The starting design was a 73-residue minibinder that sat with its β-strands against a DUF1508 domain-containing protein from Bordetella.

Target sequence: MTANTWDFRVQRPTGQDGDWRISYLLVGPDGNEQRIDIQQHYPAAQTAIDEATRLAQIQIADLNGTAPELQAPDSREAPFDQHTRF

Starting design: SAEEISAEDLTEEELEELVEIAEEAAEAGENVAEATFRGNTVFVVKMSDGTYEIFVFKNGKWSALKYTPPASG

Predicted starting complex, target first:
Amino acid sequence: MTANTWDFRVQRPTGQDGDWRISYLLVGPDGNEQRIDIQQHYPAAQTAIDEATRLAQIQIADLNGTAPELQAPDSREAPFDQHTRF
Amino acid sequence: SAEEISAEDLTEEELEELVEIAEEAAEAGENVAEATFRGNTVFVVKMSDGTYEIFVFKNGKWSALKYTPPASG
């Protein structure tokens, strides 16, 4: 069984200096997409992009963390035997 | 983080194409255009001073490059 594999895609920011808006998509394991419109306005495009990315990463971590917990191998259980061999 | 601009993977041809894309968006009233180069999402923001900020999404992170096209004089 696979962990929940939610992913995200940041959308192109819109606006102008001093007033930027942005959205991101959540992409579910069965291909469903949910658009999240961030209602906050940002003073720069880079800020909007960084915040949308941060929020999306938090949300997908929460969505993935409520799955069976079979997370990426590098932060999962099992420091495997191979590293103890020397 | 955007400490060192790591969008140097963009070729000169790709940068010129991004400028053209950004100028077409600006004619339509949009300050940001989107492109995909080599499978990476790229946003290009036209700045009021005639420069462009280019953002490349790779491996879950954004890198940024400030590009100033050469003057034609």
């Amino acid at each position: 069984m696979t962990a929940n594999t939610w992913d995200f895609r940041v959308q192109r920011p819109t606006g102008q200096d001093g007033d930027w808006r942005i959205s991101y998509l959540l992409v579910g394991p069965d291909g469903n997409e949910q658009r999240i419109d961030i209602q906050q306005h940002y003073p720069a495009a880079q800020t909007a992009i960084d915040e949308a990315t941060r929020l999306a990463q938090i949300q997908i971590a929460d969505l993935n963390g409520t799955a069976p917990e079979l997370q990426a191998p590098d932060s999962r259980e099992a420091p495997f035997d191979q590293h103890t061999r020397f | 983080s955007a400490e060192e601009i790591s969008a140097e993977d963009l070729t000169e041809e790709e940068l010129e194409e991004l400028v053209e894309i950004a100028e077409e968006a600006a004619e339509a009233g949009e300050n940001v255009a989107e492109a995909t180069f080599r499978g990476n999402t790229v946003f290009v923001v036209k700045m009021s001073d005639g420069t462009y900020e280019i953002f490349v999404f790779k491996n879950g992170k954004w890198s940024a490059l400030k590009y100033t096209p050469p003057a034609s004089g």

All structures and effects on binding described here were computed, and none was measured.

The binder's Phe43 lay against the target strand from Val10 to Pro13 and reached Ile49 on a target helix. Binder Val32 touched target Arg12, Pro13 and Trp20, while binder Glu30 formed a salt bridge with Arg12. Along the helix, binder Val45, Phe55 and Trp62 met target Ala45, Gln46, Ile49 and Thr53.

The first variant, M47K, was predicted to improve binding. Met47, on the binder's second strand, had made no lasting contact with the target, whereas lysine formed a salt bridge with Asp17 in a target loop. Pairing opposite charges may have helped, although binder Asn31 lost its packing against target Trp20. The edit was carried forward.

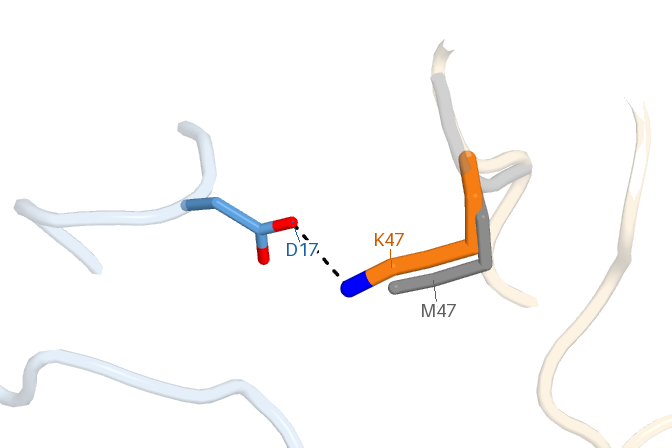
M47K is shown beside target Asp17, with the old side chain in gray, the new one in orange and the target residue in blue. Only one of the repeated predictions is pictured each time, with dashes for its possible hydrogen bonds; the description keeps to bonds found in a majority of the models.

Adding K58S also improved predicted binding. Neither lysine nor serine at this third-strand position engaged the target steadily, so the contacts did not explain the gain. The variant carrying M47K and K58S became the best design so far.

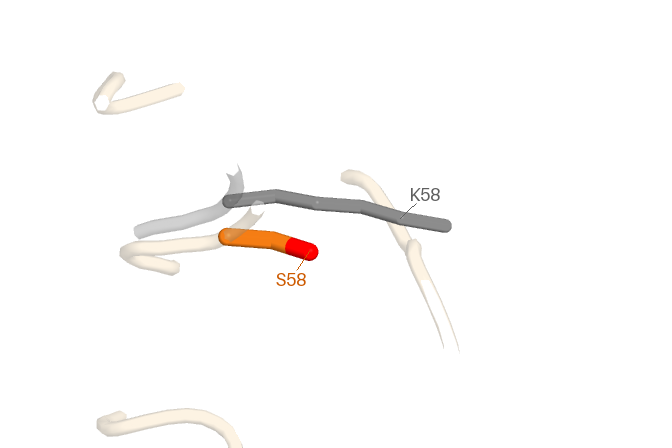
K58S is shown with no target residue near enough to draw.

F43M, on the second strand, was predicted to impair binding severely. Phenylalanine had covered target Val10, Gln11, Arg12, Pro13 and Ile49, but methionine reached only Arg12. A flexible chain, though hydrophobic, apparently could not replace a broad ring spanning strand and helix. Phe43 was retained.

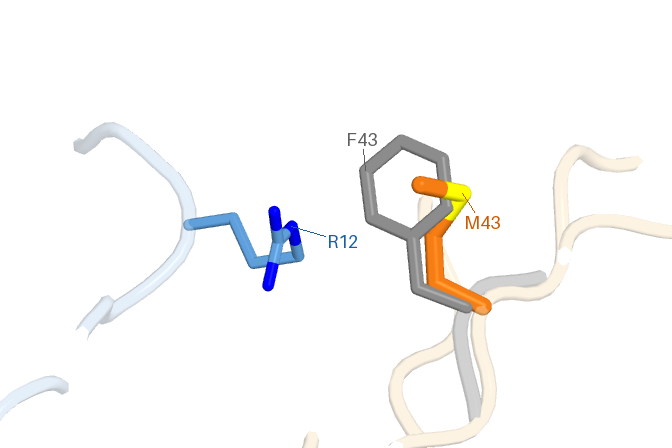
F43M is shown with target Arg12, the old binder laid onto the new pose.

Together, F55W and F57L caused a large predicted impairment of binding and were discarded. On the binder's third strand, Phe55 had rested against target Gln46 and Ile49, and Phe57 against target Phe8. The variant could not be placed reliably on the target, leaving its contacts unknown. Enlarging one ring or removing the other could have spoiled the fit, but the effects were not separated.

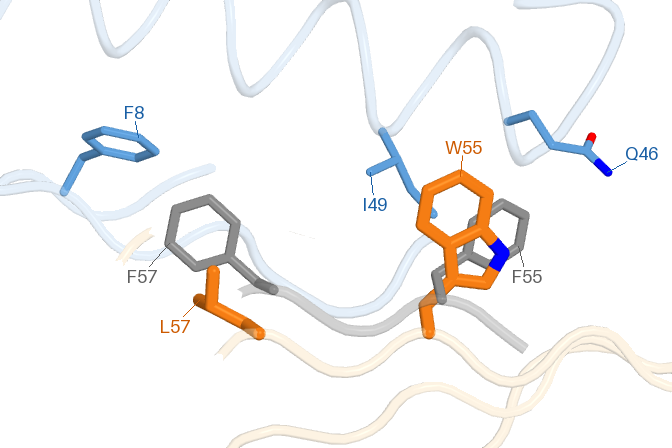
F55W and F57L are shown with target Phe8, Gln46 and Ile49.

The loop edit N31T left predicted binding essentially unchanged. Like asparagine, threonine hydrogen-bonded to the backbone of target Gly15, suggesting that a small hydroxyl-bearing residue could serve in place of the amide. The edit was not adopted.

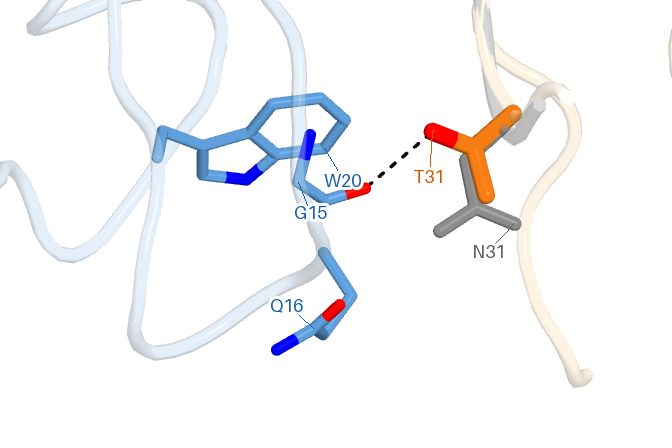
N31T is shown near target Gly15, Gln16 and Trp20.

N31S was likewise predicted to have little effect on binding. Serine preserved the hydrogen bond to target Gly15 and also touched target Trp20. That added contact brought no evident benefit, and the binder kept Asn31.

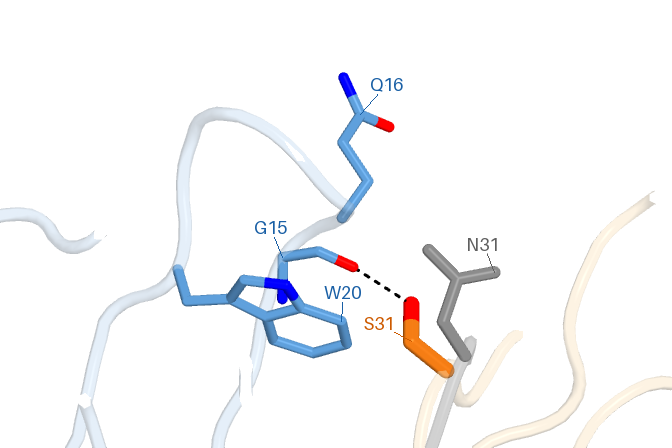
N31S is shown near target Gly15, Gln16 and Trp20.

With F43Q, predicted binding was impaired. Glutamine formed a hydrogen bond to target Arg12, but the ring's packing across strand and helix was gone, and the binder adopted a different pose. The polar contact seemingly did not repay the lost nonpolar surface, and the edit was dropped.

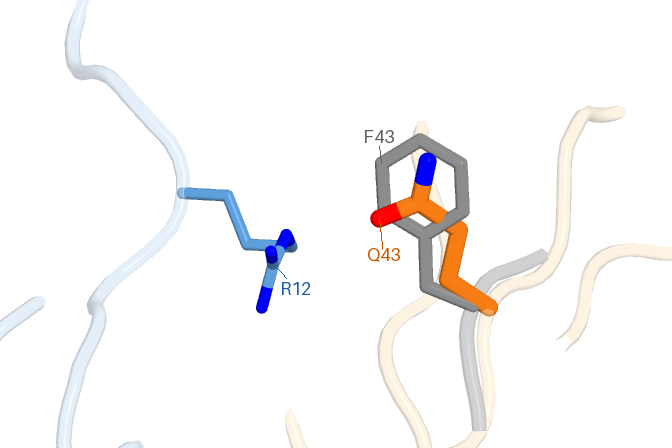
F43Q is shown with target Arg12, the old binder superimposed on the new pose.

F43L was predicted to impair binding greatly and was also rejected. Of phenylalanine's partners on the target, leucine retained only Arg12, and the binder again sat differently. As with methionine, hydrophobicity alone appeared insufficient without the reach and flat shape of the ring.

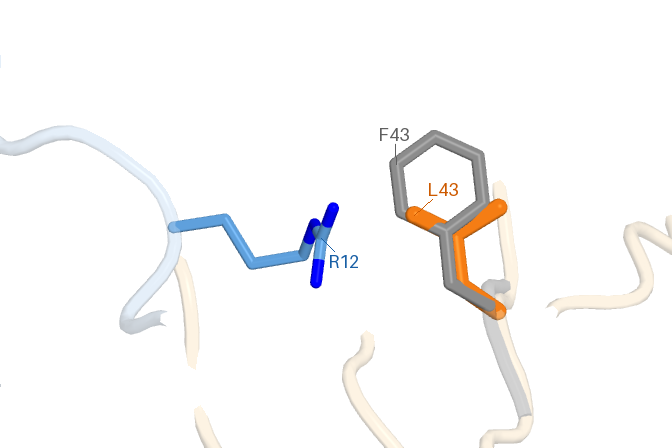
F43L is shown with target Arg12, the old binder laid onto the new pose.

F55Y made no appreciable difference to predicted binding. Tyrosine lay against Gln46 and Ile49 of the target helix just as phenylalanine had, so this site seemed to accommodate an added hydroxyl without profiting from it. Phe55 stayed in the best design so far.

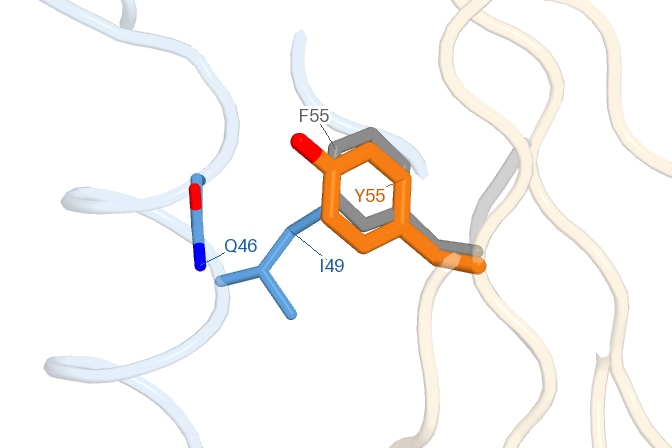
F55Y is shown against target Gln46 and Ile49.

A variant combining E30Y and F43W was predicted to impair binding sharply. Tyr30, in a binder loop, had no stable contact to replace glutamate's salt bridge with target Arg12. Trp43 reached the same target residues as phenylalanine, but the pose shifted. Binder Lys47 lost its salt bridge to target Asp17, and binder Trp62 its hydrogen bond to target Thr53, while binder Asn31 gained packing against target Gly15 and Trp20. The larger ring may have displaced the binder, although neither edit could be blamed alone. Both were discarded.

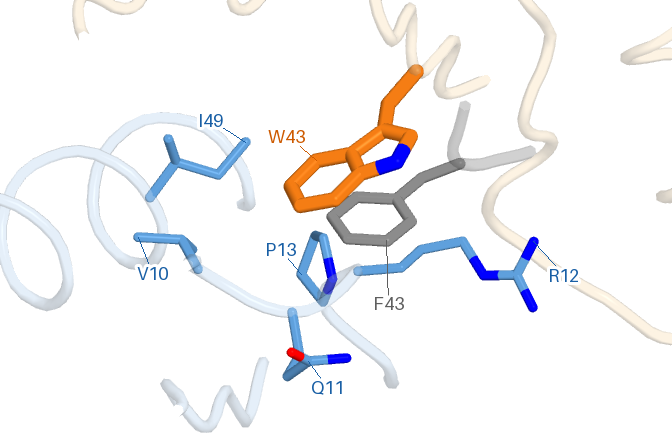
F43W is shown with target Val10, Gln11, Arg12, Pro13 and Ile49.

F43Y impaired predicted binding and was not kept. Tyrosine still lay against target Gln11, Arg12 and Pro13, and it hydrogen-bonded to the backbone of Val10 and Arg12. However, it no longer packed against Val10 or Ile49. Satisfying the hydroxyl may have drawn the ring away from these nonpolar side chains, a cost not seen with the same substitution at binder position 55.

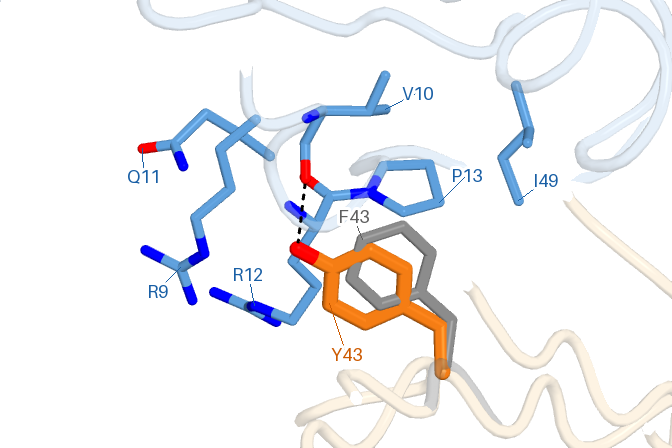
F43Y is shown with target Arg9 through Pro13 and Ile49.

On the first strand, V32W was predicted to impair binding severely. In the best design so far, Val32 made a backbone hydrogen bond to target Arg12 and nestled against Arg12, Pro13 and Trp20. Tryptophan held no steady contact, and the binder shifted, probably because the indole was too large for the space. The links from binder Glu30, Asn31 and Phe43 to target Arg12, Gly15 and Val10, respectively, were lost. Binder Lys47 and Glu53 gained packing against target Asp17 and Trp20, but binder Asp49 came close to the similarly charged Asp17. Valine was retained.

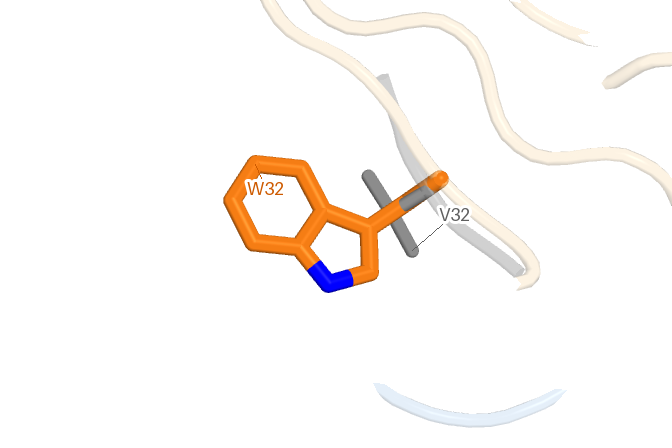
V32W is shown with the old binder laid onto the new pose and no target residue near enough to draw.

Predicted binding stayed about the same with E30I. Isoleucine only grazed target Arg12, where glutamate had formed a salt bridge, so that charge pair appeared dispensable. This cast more suspicion on F43W in the earlier paired variant, though tyrosine at binder position 30 was never tested alone. Glu30 remained.

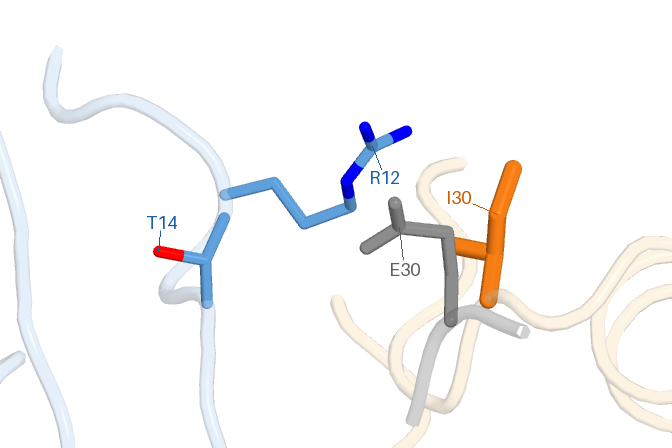
E30I is shown near target Arg12 and Thr14.

V32L was predicted to impair binding. Leucine kept the backbone hydrogen bond to target Arg12 and the packing against Arg12, Pro13 and Trp20, and binder Asn31 regained contact with Trp20. The contacts thus offered no clear cause. Valine's compact, β-branched side chain may simply have suited the strand and the available space better, and it was kept.

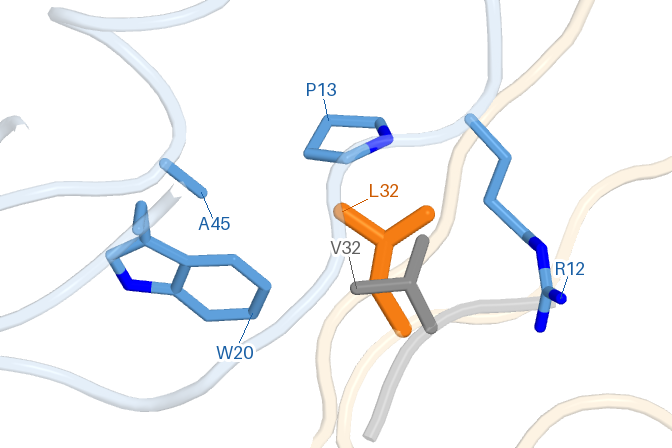
V32L is shown with target Arg12, Pro13, Trp20 and Ala45.

F43T led to a predicted impairment of binding and was set aside. Threonine touched only target Arg12, and the binder took up a different pose. Although well suited to strands, threonine was presumably too short to bridge to the target helix as phenylalanine had.

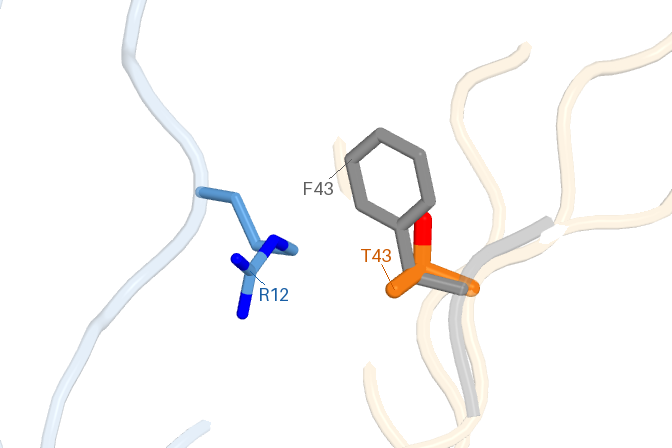
F43T is shown with target Arg12, the old binder superimposed on the new pose.

The reversion K47M was predicted to leave binding much as it was. The salt bridge gave way to a glancing contact between methionine and target Asp17, while binder Ser48 gained a hydrogen bond to that aspartate. The new bond may have compensated. The earlier advantage of lysine therefore seemed to depend on context, since the binder now also carried K58S. Lys47 stayed in place.

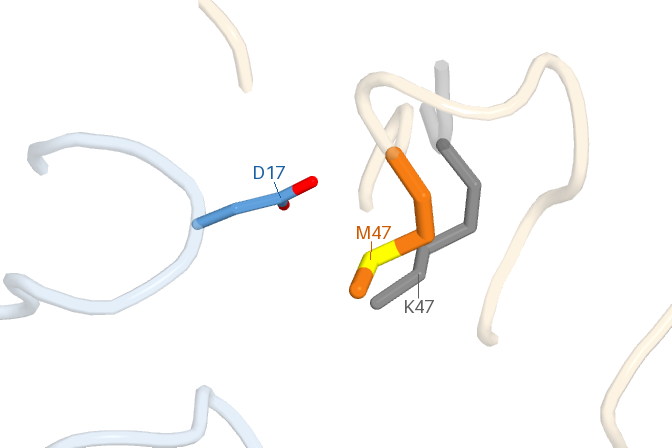
K47M is shown beside target Asp17.

The paired first-strand edits A35V and T36I were predicted to improve binding, and both were kept. Neither position made sustained contact with the target before or after, so direct contacts did not account for the result. Valine and isoleucine favor β-strands and may have steadied the binder's sheet, but neither edit was tested separately.

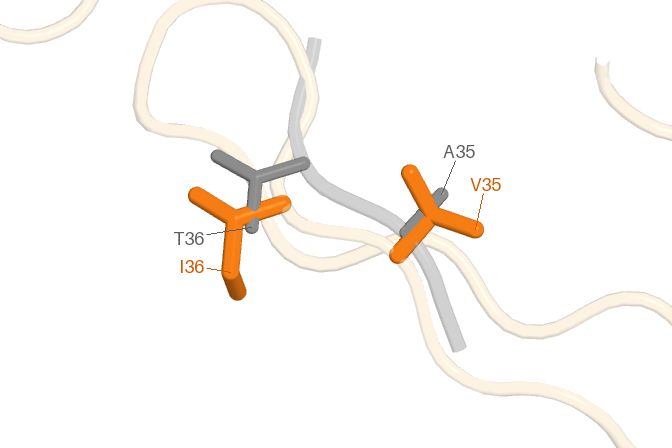
A35V and T36I are shown with the old binder laid onto the new pose and no target residue near enough to draw.

This variant was the best overall. It carried A35V, T36I, M47K and K58S, had a confidently modelled interface, and was predicted to bind far better than the starting design.

Final design: SAEEISAEDLTEEELEELVEIAEEAAEAGENVAEVIFRGNTVFVVKKSDGTYEIFVFSNGKWSALKYTPPASG

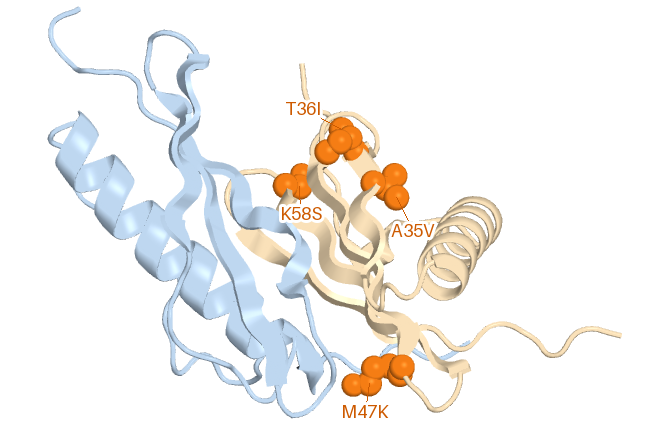
The whole final complex is shown with the target in pale blue, the binder in pale orange and side chains that differ from the start as orange spheres.

Against this target, the predictions favored a closely fitted nonpolar center. Binder position 43 called for phenylalanine, spanning the target's Val10 to Pro13 strand and Ile49, and position 32 for a compact valine against target Arg12, Pro13 and Trp20. Binder position 55 accepted phenylalanine or tyrosine against the helix, with Phe57 alongside on target Phe8. Binder Glu34 on target Arg12, Val45 on target Trp20 and Ala45, and Trp62 on target Val10, Ile49 and Thr53 also belonged to the interface, but were never varied.

The polar edge was more permissive. Binder position 30 tolerated isoleucine, position 31 accepted small polar residues that bonded to target Gly15, and target Asp17 could be met by either binder Lys47 or Ser48. Away from the interface, the predictions favored Ser58 and the Val35 and Ile36 pair in the binder. They disfavored aliphatic or polar replacements for Phe43, even tyrosine, as well as larger side chains at position 32 and the combinations F55W with F57L and E30Y with F43W.